# Designing a minibinder for a Pontibacter STAS/SEC14 domain-containing protein

How does a small protein grip a surface where greasy and polar groups lie side by side? That was the problem posed by this STAS/SEC14 domain-containing protein from Pontibacter, where a helix and neighbouring strands mixed hydrocarbon that could be buried with polar groups that needed water or a partner.

The target sequence was: MKHELKNAFGQTYLTIDVIKDKRWIQITWKGYLSEAIIKEGAMAVTQAVSTSELNCILNDMQLVLGPIRSSEWAAVEWAPQVAEAGLKYMALVNTPGAIAETDIATFHTRQEYFQTKVLTSLDAGKEWLRQHCPQKLTKPDLLIR

The 63-residue starting binder was: NNGRLSAKERRRPRALAPVAVQRFFARFARDFYEEEGDPEALPEVAELEREVEAEERRERAAA

All structures and outcomes here came from a predictive model rather than from measurement, and real binding may differ. Each design was made from, and compared with, the best so far, which I will call the reference. Substitutions always belong to the binder.

Design 1. We begin with F25Q and E35L, both in the binder's first helix. The starting binder could not be placed reliably on the target, so neither original residue had known partners. Once the pair was in the sequence, predicted affinity was lower. The placement remained uncertain, leaving no contacts to explain why.

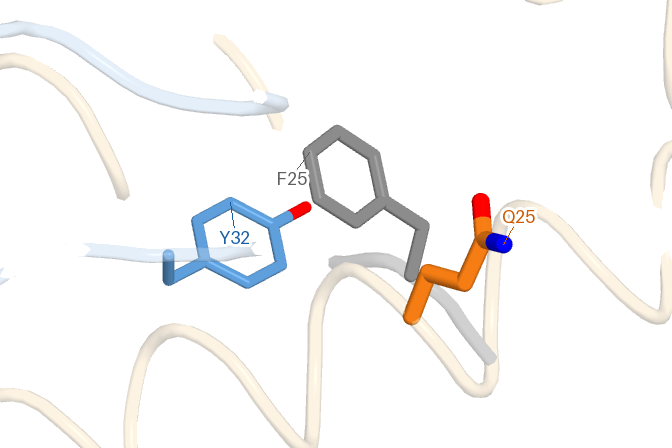
F25Q near target Y32, with the old binder laid onto the new pose, the old side chain gray, the new one orange and the target residue blue. Only one of the repeated predictions is pictured each time, with dashes for its possible hydrogen bonds; only those that persist from model to model count as bonds in the text.

Design 2. Next came A17N in the binder's loop and F24Y in its first helix, again with no trustworthy contacts beforehand. The model flagged this design as probably looser than the reference. Both substitutions added polarity, but without a dependable pose I cannot say whether that mattered.

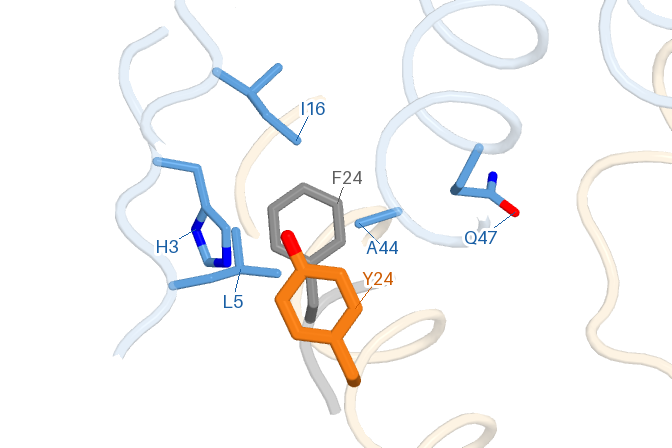
F24Y with target H3, L5, I16, A44 and Q47.

Design 3. F24E and F25L replaced adjacent helix phenylalanines, whose partners were likewise unknown. When they were tried, modelled binding dropped. No reliable pose emerged to account for it, and the starting binder remained the reference.

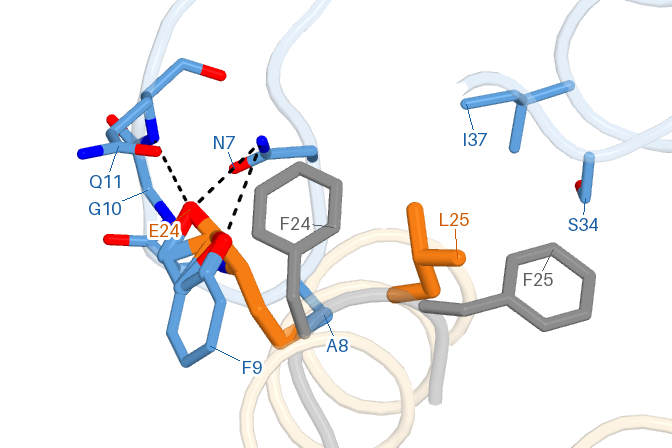
F24E and F25L with target N7, A8, F9, G10, Q11, S34 and I37, the old binder laid onto the new pose.

Design 4. F25V and A29E changed two positions a helical turn apart, neither with established contacts. The predicted outcome was a large gain of affinity. The binder now took a definite position: V25 rested against target Q47, while E29 packed against target T51 and hydrogen-bonded to it. A compact valine may have let the helices meet, or the glutamate may have fixed their alignment; the effects could not be separated. Both were carried forward.

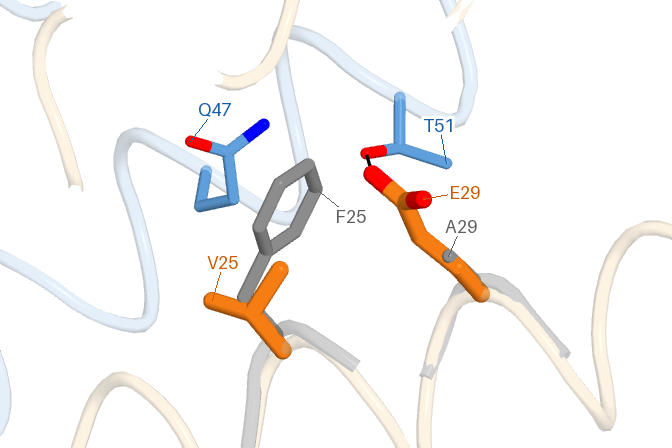
F25V and A29E with target Q47 and T51.

Design 5. R12L replaced a loop arginine that had no lasting contact with the target. The prediction placed it above the reference. L12 lay against target T46 and Q47 and made a backbone hydrogen bond to Q47. Nearby, binder R10 engaged target S50, T51 and E53, although binder D31 left target M1. Leucine probably helped seat the loop along the target helix, and it was kept.

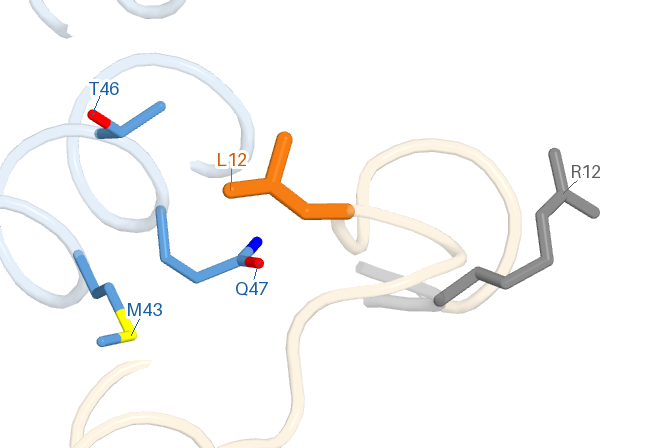
R12L with target M43, T46 and Q47, the old binder laid onto the new pose.

Design 6. Now consider R10H with F32Q. In the loop, R10 had hydrogen-bonded to target Q47, S50 and T51 and formed a salt bridge with E53; in the helix, F32 had covered target M1, T51 and S52. With both substitutions in place, expected affinity was far lower. H10 found no stable partner, and Q32 retained only T51. Histidine lacks arginine's reach and dependable charge, and glutamine lacks a broad nonpolar face, so either could have been responsible.

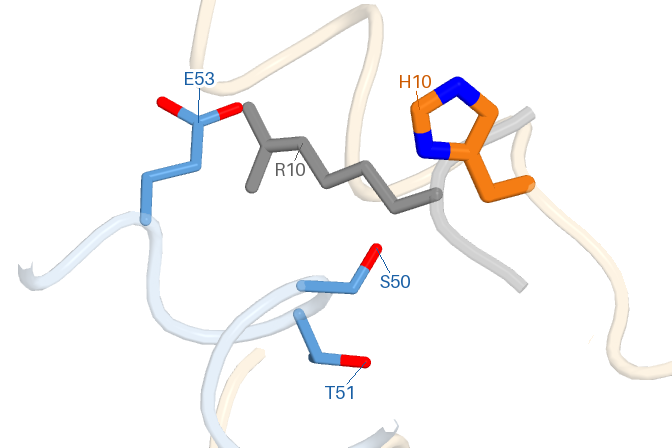
R10H with target S50, T51 and E53.

Design 7. A17M lengthened a loop residue that had only grazed target M43. It came out as probably tighter than the reference in the model. M17 packed against M43, as binder L12 now did too, while binder V21 and F24 reached target A44 and A48, respectively. The flexible, nonpolar chain plausibly filled a gap, outweighing some lost contacts at binder R10 and L12. This became the reference.

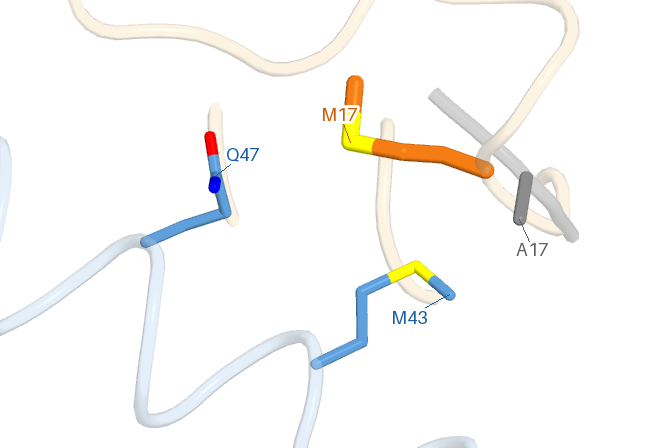
A17M with target M43 and Q47.

Design 8. L12S replaced the loop leucine lying against target M43 and Q47. Binding fell, according to the model. Serine kept the backbone hydrogen bond to Q47 and added another hydrogen bond to it, but gave up the packing. Presumably a bond for which water could compete was poor compensation for buried hydrocarbon.

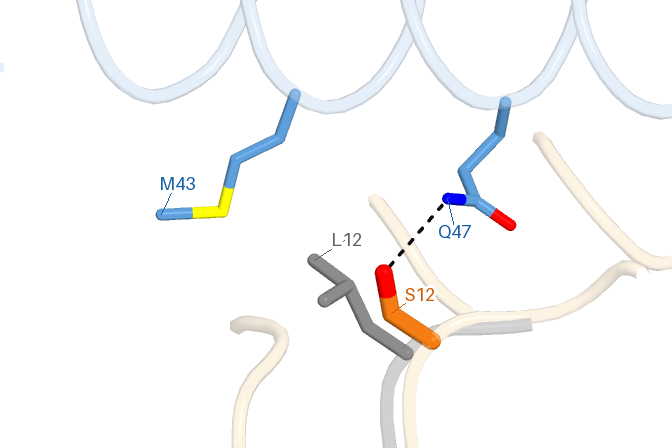
L12S with target M43 and Q47.

Design 9. R27S shortened a helix arginine that had just brushed target H3. The prediction was no appreciable change in affinity. Serine made equally faint contact, suggesting that arginine's length and charge contributed little here. The reference kept R27.

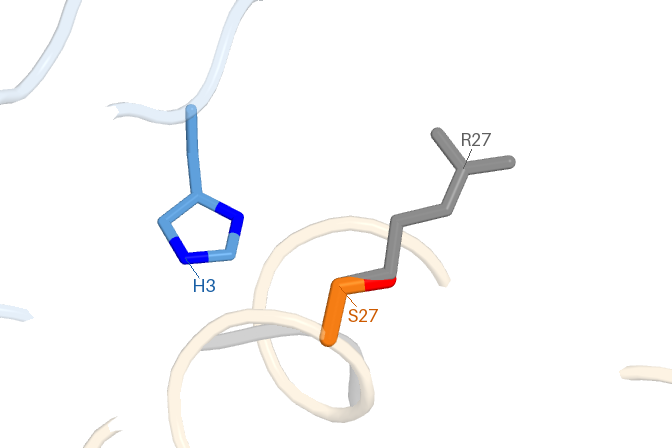
R27S with target H3.

Design 10. R11W put a bulky ring in the loop, where arginine had only skimmed target Q47. The model ranked it far below the reference. W11 found no steady partner, and its neighbour R10 lost both its backbone hydrogen bond to target S50 and its salt bridge with target E53. A residue that hardly touched the target could apparently still matter by shaping the loop.

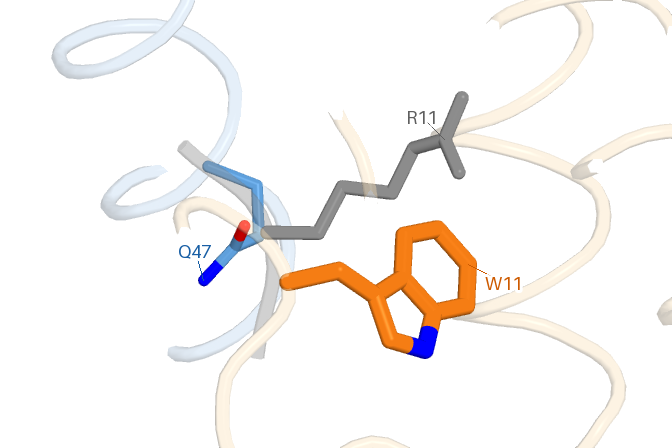
R11W with target Q47.

Design 11. R11T and L12Y changed that same lightly engaged arginine together with the leucine on target M43 and Q47. Once both were present, computed affinity was much lower. Yet T11 touched target T46, and Y12 spread over target M43, T46, Q47 and Q81, hydrogen-bonding to the last. Binder R10, meanwhile, again lost its backbone hydrogen bond to S50 and its salt bridge. The new contacts may have come at the price of displacing it.

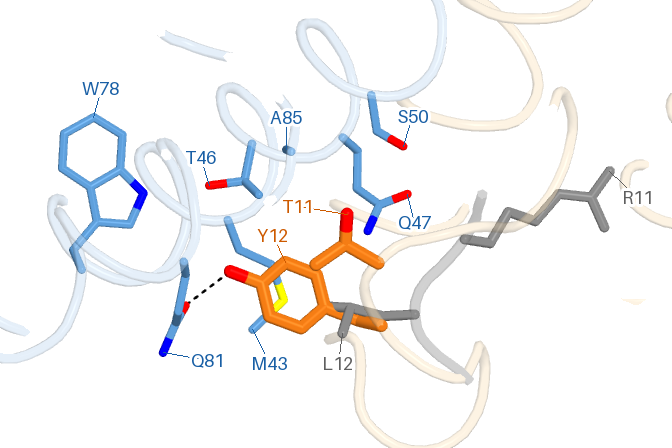
L12Y and R11T with target M43, T46, Q47, S50, W78, Q81 and A85.

Design 12. F24G and F32E replaced two rings on the binder helix. F24 had sat among target H3, L5, I16, A44 and A48, and F32 against target M1, T51 and S52. The model marked this design as probably far looser, and could no longer place it with confidence. Lost nonpolar packing was a likely cause, perhaps compounded by glycine's tendency to destabilize helices.

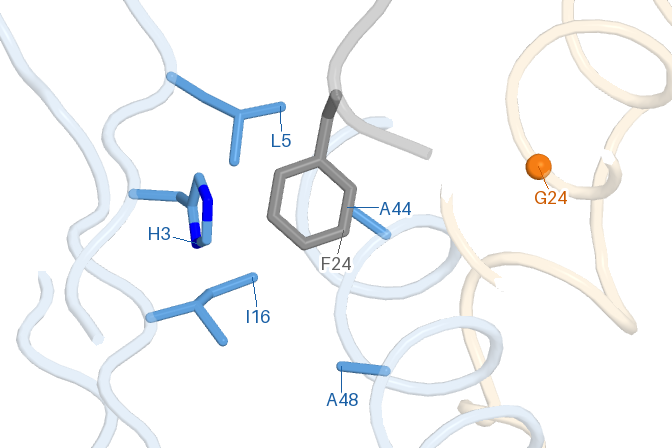
F24G with target H3, L5, I16, A44 and A48, the variant laid onto the earlier design's pose.

Design 13. L16Y enlarged a loop residue at the fringe of target M43. With tyrosine there, modelled binding declined. Y16 remained just as peripheral, while binder L12 slipped from target M43 toward T46 and binder F24 lost target A48. Although binder R10 gained contacts, the ring may have nudged the nonpolar packing out of register.

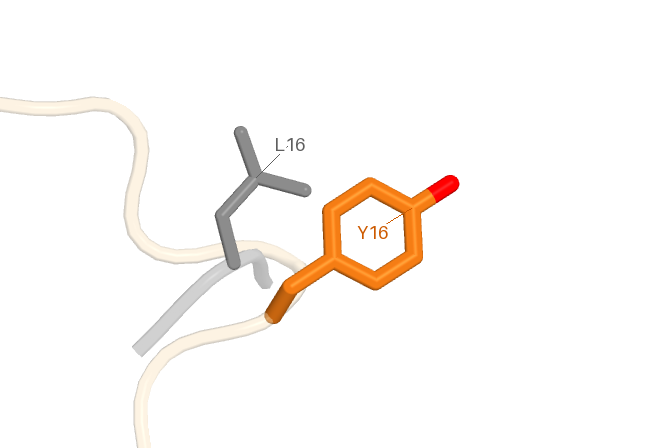
L16Y, with no target residue close enough to be drawn.

Design 14. M17L exchanged the loop methionine on target M43 for another hydrophobic residue. The predicted result was a loss of affinity. L17 still reached M43, but binder L12 stopped packing against target M43 and Q47, and binder F24 lost target A48. Shape seemed to count here: shorter, branched leucine may have reached its partner only by shifting its neighbours.

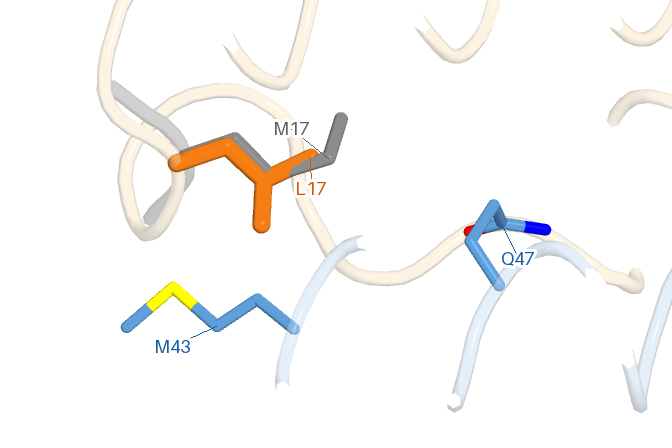
M17L with target M43 and Q47.

Design 15. F24Q changed only the helix ring that spanned target strand residues H3, L5 and I16 and target helix residues A44 and A48. The calculation put it far beneath the reference. Q24 hydrogen-bonded to H3 and touched L5, but no longer reached the others. A polar amide was probably a poor filler for this largely nonpolar space.

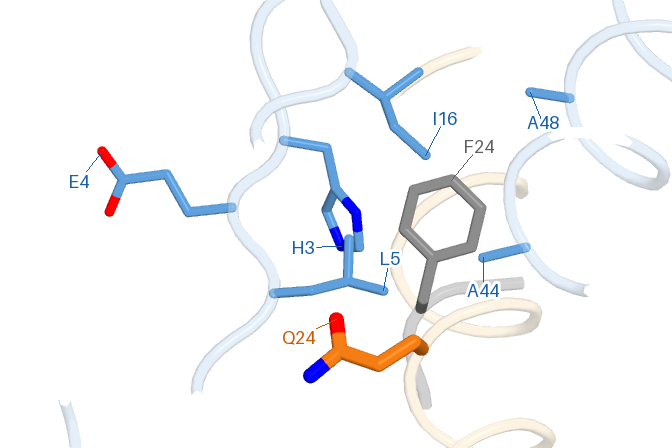
F24Q with target H3, E4, L5, I16, A44 and A48.

Design 16. R27Q returned to the helix arginine at the edge of target H3. With glutamine in the sequence, predicted affinity was essentially unchanged. Q27 made a backbone hydrogen bond to H3, apparently of little net value. The position seemed tolerant, and the reference stood.

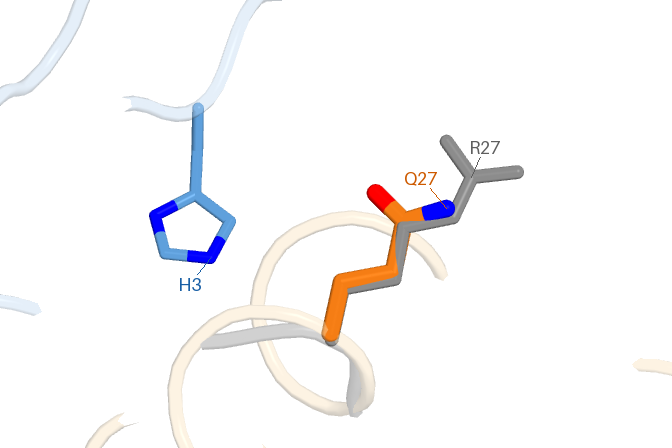
R27Q with target H3.

Design 17. N1Q lengthened the binder's first residue, which had no persistent target contact. The model found it probably indistinguishable from the reference. Q1 was equally unengaged, as one might expect of a loose chain end, and was not retained.

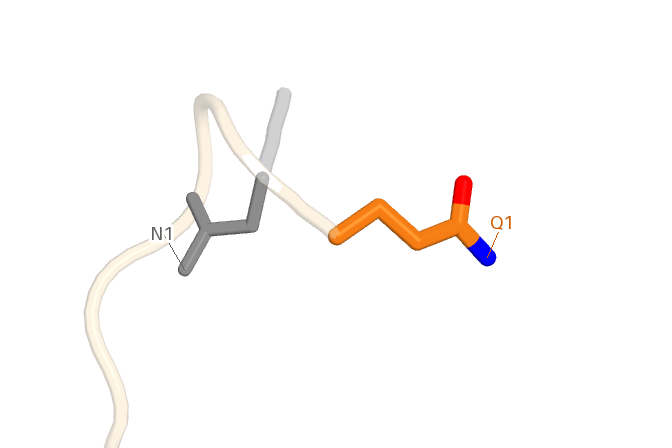
N1Q, with no target residue near enough to be shown.

Design 18. F28M and F32A altered successive turns of the binder helix. F28 had touched target M1, H3, V18, A48 and T51, and F32 had touched target M1, T51 and S52. The predicted outcome was a large loss of affinity. M28 held only A48 and T51, A32 held nothing steadily, and binder R10 and L12 also lost contacts. The smaller side chains probably could not bridge the target's helix and strands, though their individual shares remained unknown.

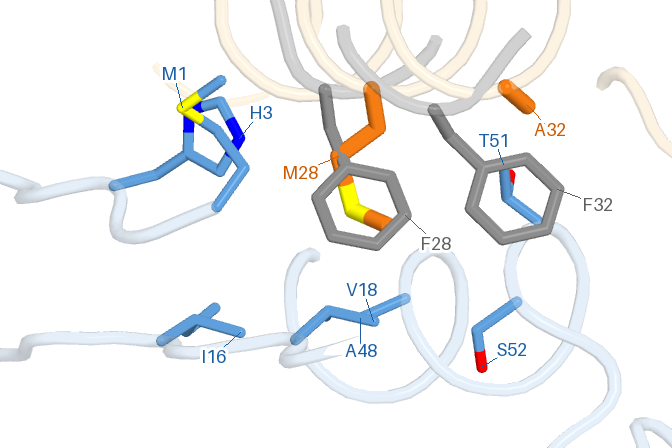
F28M and F32A with target M1, H3, I16, V18, A48, T51 and S52.

The best overall was therefore design 7, which carried R12L, A17M, F25V and A29E and was predicted to bind far better than the start, with a confidently modelled interface.

Its sequence was: NNGRLSAKERRLPRALMPVAVQRFVARFERDFYEEEGDPEALPEVAELEREVEAEERRERAAA

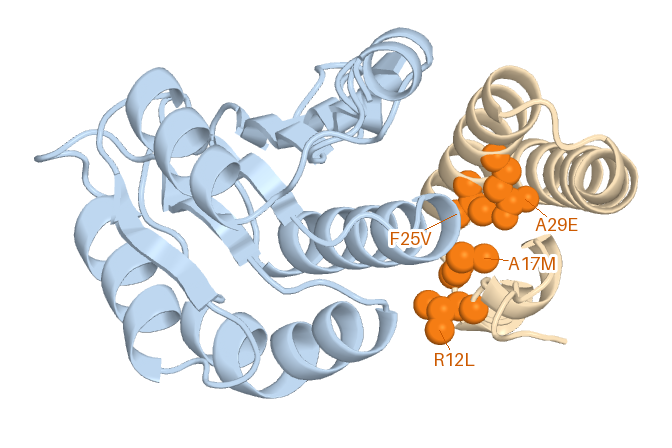
The final complex, with the target pale blue, the binder pale orange and the side chains that differ from the start as orange spheres.

So what did this target want? The predictions favored an aromatic stripe of binder F24, F28 and F32, laid between the target's helix and strands. The evidence was clearest for F24, the only one of these changed alone. Alongside it, compact V21 and V25 met the target helix, though V25 earned its place only jointly with E29. At the rim, binder D31 hydrogen-bonded to target H3, and binder E36 paired with target K22.

In the binder's loop, the predictions favored leucine at 12 and flexible methionine at 17 around target M43, with arginine at 10 reaching target S50 and E53. Binder positions 1 and 27 tolerated the polar alternatives tried. What the model disfavored was shrinking the aromatic stripe or making it polar, placing bulky rings at binder positions 11 or 16, and trading nonpolar packing or the R10 salt bridge for new hydrogen bonds.